Mutations at the interface of a nanobody with a gp18 domain

Target, a cyanophage baseplate Pam3 plug gp18 domain-containing protein from Acetobacteraceae (possibly a single domain of it): MIQIPLIPTPSQTMNVVLNQQSYRLDLYQRSTGLYLNLWRNSAMIVSGALCQNKNPIIHASYLGIGGDLLFIDTLGNDDPRYDGLGSRFILVFIAAGEKQ

Starting nanobody (VHH), numbered sequentially along the chain: QVKLEESGGGLVQAGGSLRLSCAASGRTLRSLAMGWFRQTPGKERELVAAINTSTGLTHYADSVKGRFTISRDNAKSTVYLQMNSLKPEDTAVYYCAANDLYTLKLYWGPGTQVTVSS

Backbone model:
């Protein structure tokens, strides 16, 4: 399990290495929730996924990523919002075959 | 296993200040997400403030923003809640909570009473 470092801003973009492959990750806050894009090179593999507590973002193994991304509310059961990123709300990558 | 112990609660008049402390043992703070909850009788616990003990990044409930400050002292394995401009509605039992980020287990302290009189 790998934690992806986040900062509590309404919008951020970062490069991440997941299962030895480089991706670009966009996070952006809307009034309806926090949304995520994921890019492999120039191809968008996830487009505007609503981030929900403990709900897999990628549905992973058929996309060749070898795992999935999850937000976790470490202190409750709420969906993530930008102002708690990196403290209350963490983003983790769980490789396929990892225990839980 | 993480053990948590709160201190610093008590009786204070409205507009006053208190500082709560939560001492953690069993793991270093750097592996924990920590926070403060509060509960009044007949209601569910509500989050007050959270801190990532590694990065220092914080999060606050809207009802306490600008009045409460969460902080850490990793050398003392302690997290603090500075509560300023207290209101009678802040009266509650305050609980320290910690999530062990390696196991994702949530641990609770026994709680400390804060009473704000008008």
């Amino acid at each position: 399990m790998i934690q992806i470092p986040l900062i509590p801003t309404p919008s951020q973009t970062m490069n991440v290495v997941l299962n030895q492959q480089s991706y670009r990750l966009d996070l952006y806050q809307r009034s309806t929730g926090l949304y995520l894009n994921l890019w492999r090179n120039s191809a968008m593999i996830v487009s505007g996924a609503l981030c929900q507590n403990k709900n897999p973002i990628i549905h992973a193994s058929y996309l060749g990523i070898g795992g999935d991304l999850l937000f976790i509310d470490t202190l409750g059961n709420d969906d993530p919002r930008y102002d708690g990123l990196g403290s209350r709300f963490i983003l983790v990558f769980i490789a396929a075959g990892e225990k839980q | 296993q993480v053990k948590l112990e709160e201190s610093g609660g008590g009786l204070v008049q409205a507009g006053g200040s208190l500082r709560l402390s939560c001492a953690a043992s069993g793991r270093t703070l750097r592996s924990l997400a920590m926070g403060w909850f509060r509960q009044t009788p007949g209601k569910e616990r509500e989050l007050v403030a959270a801190i990532n003990t590694s990065t220092g990044l914080t999060h606050y409930a809207d009802s306490v923003k600008g009045r409460f400050t969460i902080s850490r002292d990793n050398a003392k394995s302690t997290v603090y809640l500075q509560m300023n401009s207290l209101k009678p509605e802040d009266t509650a039992v305050y609980y320290c909570a910690a999530n062990d980020l390696y196991t994702l287990k949530l641990y609770w302290g026994p709680g400390t009473q804060v009473t704000v009189s008008s």

The site lay mostly on target loops: Thr74 and Leu75, the stretch from the helical Asp83 and Gly84 to Arg88, and the N-terminal Met1 and Pro8. The nanobody met it with all three CDRs and several framework residues. All structures and outcomes here were computed, and no affinity was measured. Each mutant was built on and compared with the working design, the best nanobody so far, and replaced it only if predicted to be better.

Mutant 1. Ala33 to Ile in CDR1, with Ala97 to Gly in CDR3, was predicted to bind much more tightly. Ala33 had reached only the target's Thr74, whereas the larger, branched Ile33 also packed against Leu75 and Ser87. Position 97 grazed the target's Leu75 before and after. Better filling of the space between the target loops was a plausible cause, although neither mutation was tested alone. Both entered the working design.

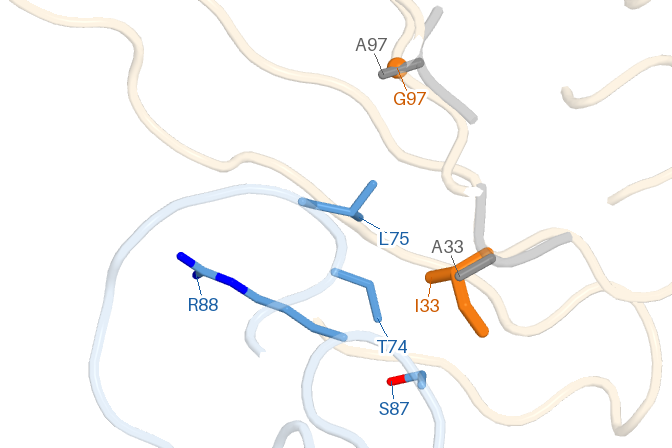
Ala33 to Ile and Ala97 to Gly near target Thr74, Leu75, Ser87 and Arg88, with old side chains gray, new ones orange and target residues blue. Only one of the repeated predictions is pictured each time, with dashes for its possible hydrogen bonds; some don't hold up in repeat predictions, and the text doesn't count them.

Mutant 2. Thr53 to Gly in CDR2, with Tyr102 to Leu in CDR3, came out ahead in the prediction. Neither position held a steady target contact before or after. Elsewhere, the binder's Leu47 gained packing on the target's Leu75 while the binder's Leu106 lost it. The contacts did not explain the improvement. Both mutations were carried forward.

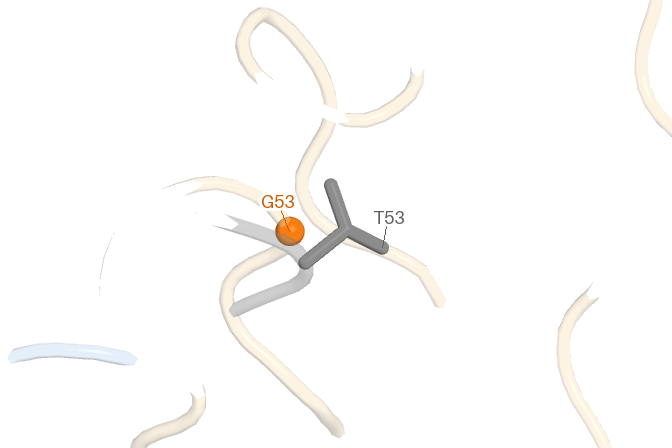
Thr53 to Gly, with no target residue close enough to be drawn.

Mutant 3. Asn52 to Arg in CDR2 lowered the predicted affinity. Asn52 had hydrogen-bonded to the backbone of the target's Gly86 and packed on Ser87. Arginine kept the packing but bonded to the target's Gln3 instead, and the binder's Leu104 lost contact with the target's Ile72. A short amide apparently suited the nearby backbone better than a long, charged side chain.

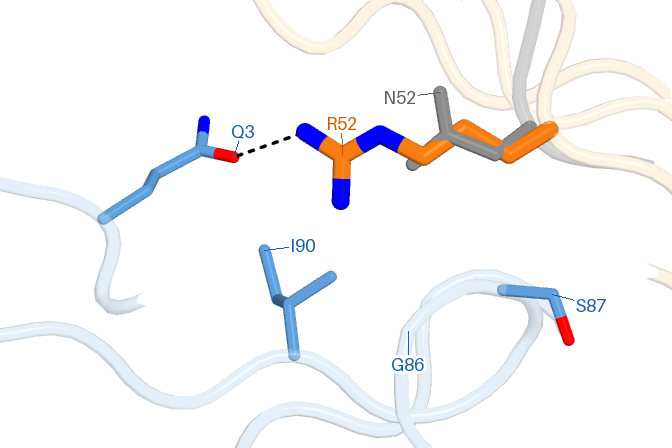
Asn52 to Arg among target Gln3, Gly86, Ser87 and Ile90.

Mutant 4. Asn52 to Phe was predicted to diminish binding sharply. No reliable complex emerged, so the new contacts were unknown. A phenyl ring cannot replace the amide's hydrogen bond to the target's Gly86, and it may also have been too bulky for this spot.

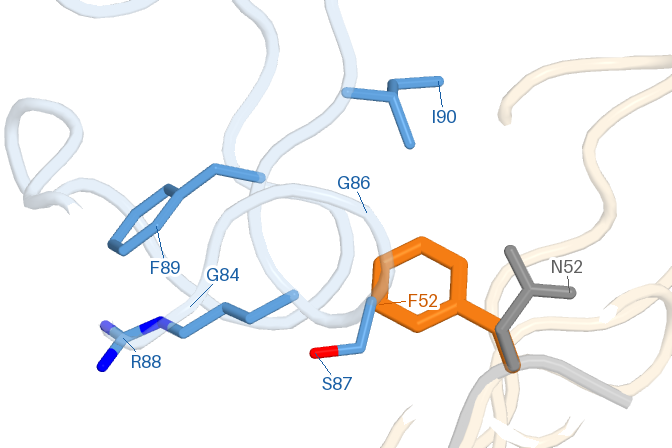
Asn52 to Phe, overlaid on the earlier design's pose, near target Gly86, Ser87 and Arg88.

Mutant 5. His59 to Tyr in CDR2 raised the predicted affinity. Both rings lay against the target's Asp83, Gly84 and Arg88, but histidine hydrogen-bonded to the Asp83 backbone and tyrosine to Arg88. A broad ring with a hydroxyl able to engage arginine seemed the better match for this patch. Tyr59 joined the working design.

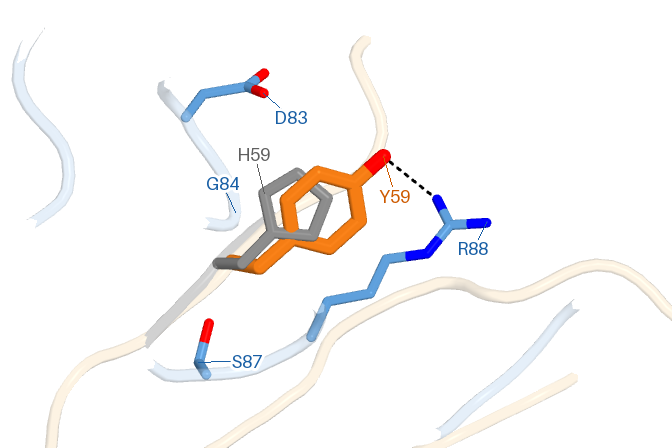
His59 to Tyr beside target Asp83, Gly84 and Arg88.

Mutant 6. With Leu57 to Gln in CDR2, the nanobody was predicted to bind more weakly. Glutamine retained leucine's packing on the target's Pro8 and Gly86 and added hydrogen bonds to the backbone of Leu6 and Leu85. These may not have repaid the cost of stripping water from an amide and placing it against a nonpolar proline.

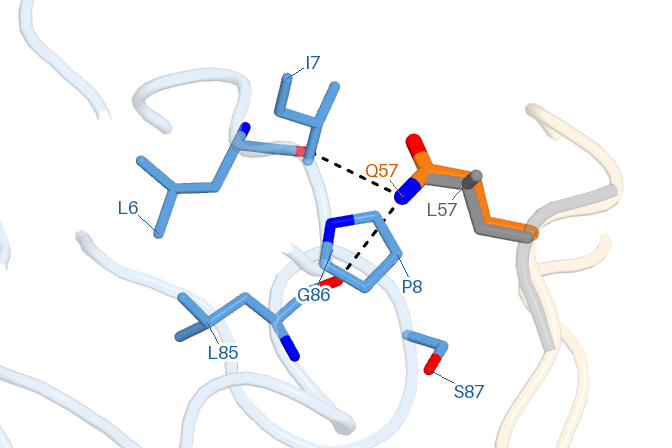
Leu57 to Gln near target Leu6, Pro8, Leu85 and Gly86.

Mutant 7. Tyr59 to Leu, with Asn99 to Ser in CDR3, came out far behind in the prediction. The binder could not be placed with confidence. Leucine lacked the ring and hydroxyl that had engaged the target's Arg88, and serine may have been too short to keep Asn99's hydrogen bond to the backbone of the target's Thr74. Either mutation could have been responsible.

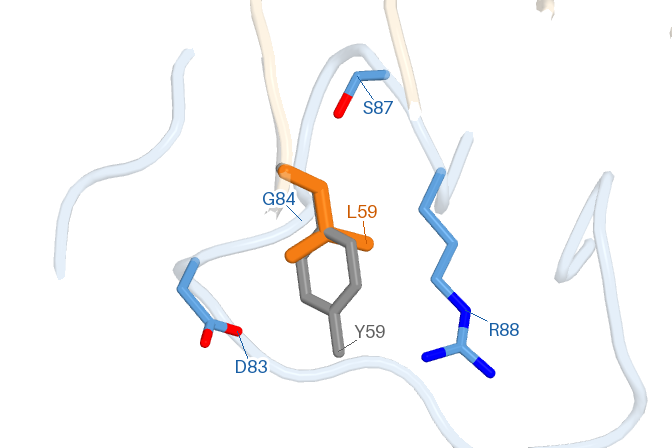
Tyr59 to Leu, overlaid on the earlier design's pose, beside target Asp83, Gly84 and Arg88.

Mutant 8. Ile33 to Ala, with Thr55 to Ser in CDR2, was expected to hurt binding. Ala33 kept contact with the target's Thr74 but no longer reached Leu75 or Ser87. Ser55 formed a hydrogen bond to the backbone of the target's Gly86, which threonine had only brushed. Together with mutant 1, this suggested that the packing of Ile33 mattered, although it was again not isolated.

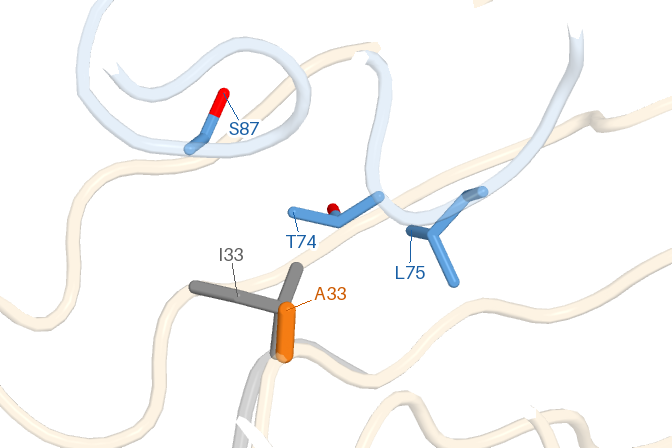
Ile33 to Ala near target Thr74, Leu75 and Ser87.

Mutant 9. Ala50 to Tyr with Asn52 to Ala, both in CDR2, gave a much lower predicted affinity. The model found no dependable binding arrangement. Ala50 had sat just within reach of the target's Leu75, where a large ring may not have fitted, and Ala52 had no side-chain group to bond to the target's Gly86. The two effects could not be separated.

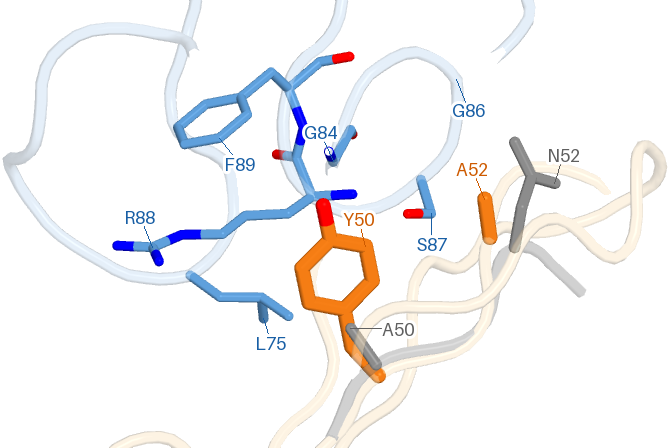
Ala50 to Tyr and Asn52 to Ala, overlaid on the earlier design's pose, near target Leu75, Gly86 and Arg88.

Mutant 10. Leu101 to Lys in CDR3 was predicted to diminish binding greatly. Leucine had only skimmed the target's Met1, Gln3, Thr74 and Ile90, and lysine made no lasting contact. The binder shifted on the target, and its Leu104 lost the packing on Met1. This partly hydrophobic surface may have been a poor place for a charge, even where contact was light.

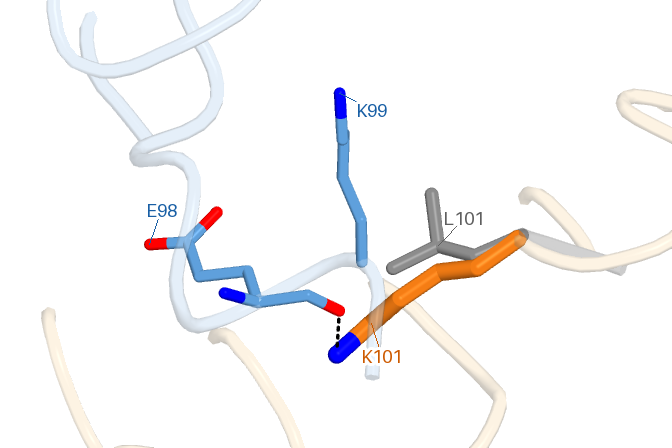
Leu101 to Lys near target Glu98 and Lys99, with the old binder overlaid on the new pose.

Mutant 11. For Tyr59 to Glu, with Leu106 to Phe in CDR3, predicted affinity was far lower. Glu59 still touched the target's Asp83 and Gly84, but it lost Arg88 and put a negative charge close to that of Asp83. The binder's Lys65 lost its salt bridge to Asp83, and its Asn52 no longer packed on the target's Ser87. Phe106 packed on the target's Leu75, which leucine had merely grazed. Charge repulsion was a likely contributor, but an effect of Phe106 could not be excluded.

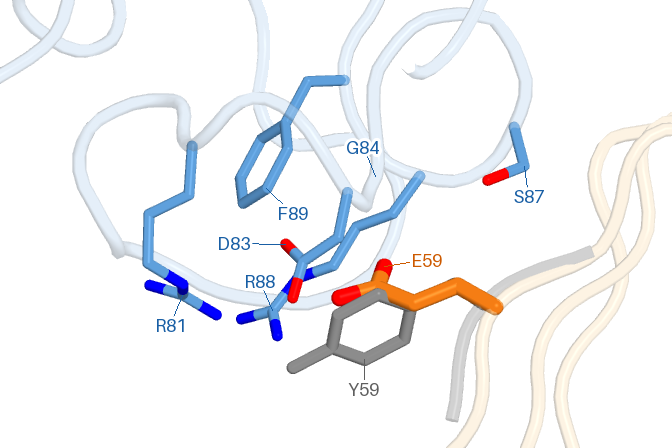
Tyr59 to Glu among target Arg81, Asp83, Gly84 and Arg88.

Mutant 12. Thr55 to Val with Tyr59 to His came out behind in the prediction. Valine, like threonine, made only glancing contact with the target's Gly86. His59 kept the ring packing but traded the hydrogen bond to the target's Arg88 for one to the Asp83 backbone, and the salt bridge from the binder's Lys65 to Asp83 disappeared. This agreed with the preference for tyrosine in mutant 5, leaving the role of Val55 unresolved.

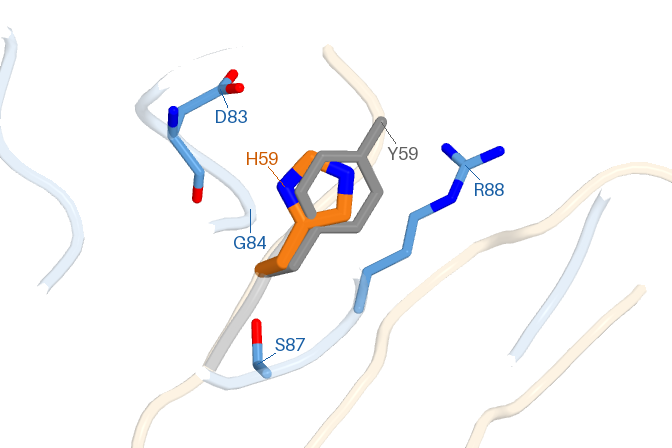
Tyr59 to His beside target Asp83, Gly84 and Arg88.

Mutant 13. Ile33 to Phe with Leu57 to Tyr was predicted to bind far more weakly. The complex was too uncertain for contacts to be assigned. Both mutations replaced well-packed aliphatic side chains with larger, rigid rings, which may have crowded the target at Thr74, Leu75 and Ser87 (position 33), at Pro8 and Gly86 (position 57), or at both.

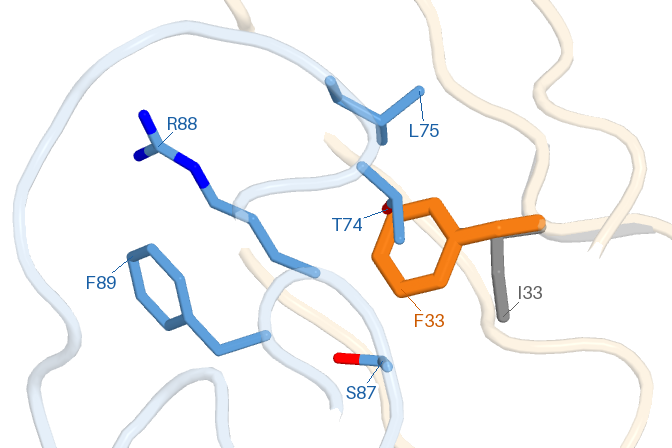
Ile33 to Phe, overlaid on the earlier design's pose, near target Thr74, Leu75 and Ser87.

Mutant 14. Gly35 to Ala in CDR1, with Leu106 to Tyr, was expected to hurt binding considerably. Both positions went from marginal contact to firm packing, Ala35 on the target's Leu75 and Tyr106 on Thr74 and Leu75. The binder's Leu104, however, lost the target's Met1. Added bulk around Leu75 may have disturbed the seating of CDR3, though the contacts did not readily explain so large a drop.

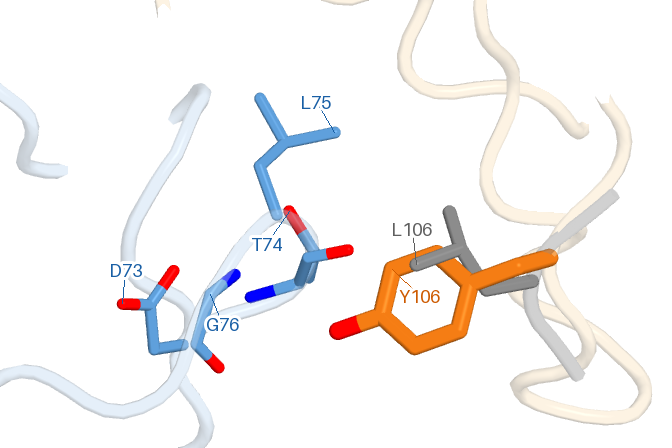
Leu106 to Tyr near target Asp73, Thr74, Leu75 and Gly76.

Mutant 15. Leu101 to Glu with Leu106 to Phe fell well behind in the prediction. No trustworthy pose was obtained. Position 101 had now fared badly with either charge, consistent with a preference for a nonpolar side chain. Every mutant with a ring at 106 had also fared badly, but each carried a second mutation, so the ring's own effect remained unknown.

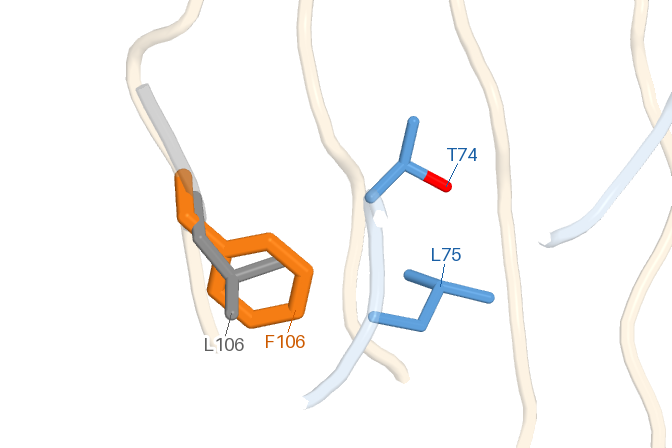
Leu106 to Phe, overlaid on the earlier design's pose, beside target Thr74 and Leu75.

Mutant 16. Tyr59 to Phe, with Leu104 to Arg in CDR3, reduced the predicted affinity. Phe59 preserved the packing on the target's Asp83, Gly84 and Arg88 but had no hydroxyl to bond to Arg88. Arg104 stayed on the target's Met1, gave up Ile72, and packed on the C-terminal Gln100, hydrogen-bonding to its backbone. The missing hydroxyl, the lost hydrophobic contact or both could have accounted for the decline.

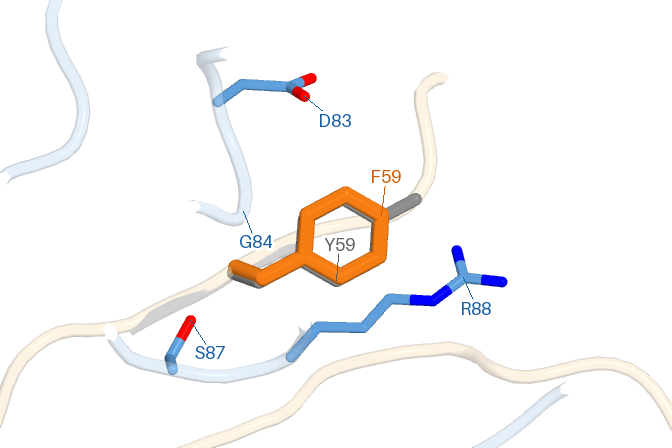
Tyr59 to Phe beside target Asp83, Gly84 and Arg88.

Mutant 17. Tyr59 to Asn was predicted to diminish binding. Asparagine still packed on the target's Asp83 and Gly84 but neither touched nor bonded to Arg88. As a single mutation, it supported the inference that polarity alone was insufficient here and that tyrosine's reach to Arg88 mattered.

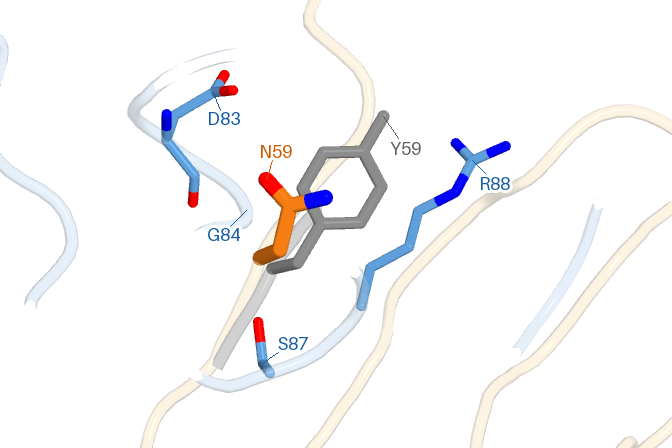
Tyr59 to Asn beside target Asp83, Gly84 and Arg88.

The best design overall was mutant 5, which carried Ala33 to Ile, Thr53 to Gly, His59 to Tyr, Ala97 to Gly and Tyr102 to Leu. It had a confidently modelled interface and was predicted to bind much more tightly than the starting nanobody.

Final sequence: QVKLEESGGGLVQAGGSLRLSCAASGRTLRSLIMGWFRQTPGKERELVAAINGSTGLTYYADSVKGRFTISRDNAKSTVYLQMNSLKPEDTAVYYCGANDLLTLKLYWGPGTQVTVSS

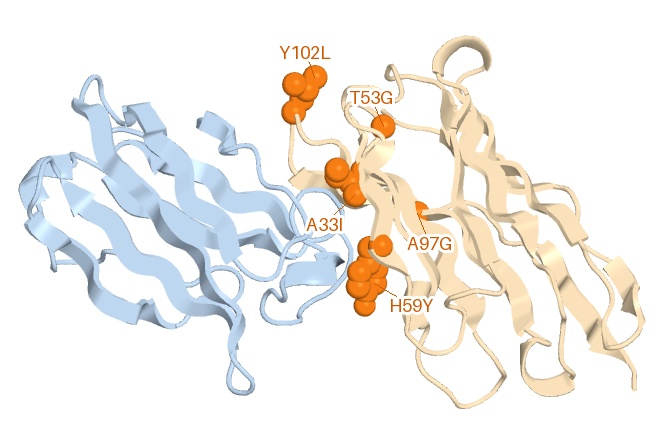
The whole final complex, with the target pale blue, the binder pale orange and side chains that differ from the start shown as orange spheres.

The predictions favored medium-sized aliphatic side chains at several binder positions: Ile33 against the target's Thr74, Leu75 and Ser87, Leu57 against Pro8 and Gly86, Leu104 against Met1 and Ile72, and Leu101 alongside. The binder's Phe37 and Leu47, never varied, also covered the target's Leu75. For polar contacts, the clearest preferences were the binder's Asn52, bonded to the target's Gly86 backbone, and its Tyr59, with the ring on Asp83, Gly84 and Arg88 and a hydrogen bond to Arg88. The favored interface also kept the binder's Asn99 on the target's Thr74 backbone and its Lys65 paired with Asp83, though neither was tested alone.

The predictions argued against arginine or phenylalanine at binder position 52, glutamine at 57, a short amide at 59 and charge at 101. Paired mutations added more tentative warnings against an acid facing the target's Asp83 and against extra bulk at binder positions 33, 35, 50, 57 and 106. New hydrogen bonds or added packing did not in themselves raise the predicted affinity, particularly when an existing contact was lost in exchange.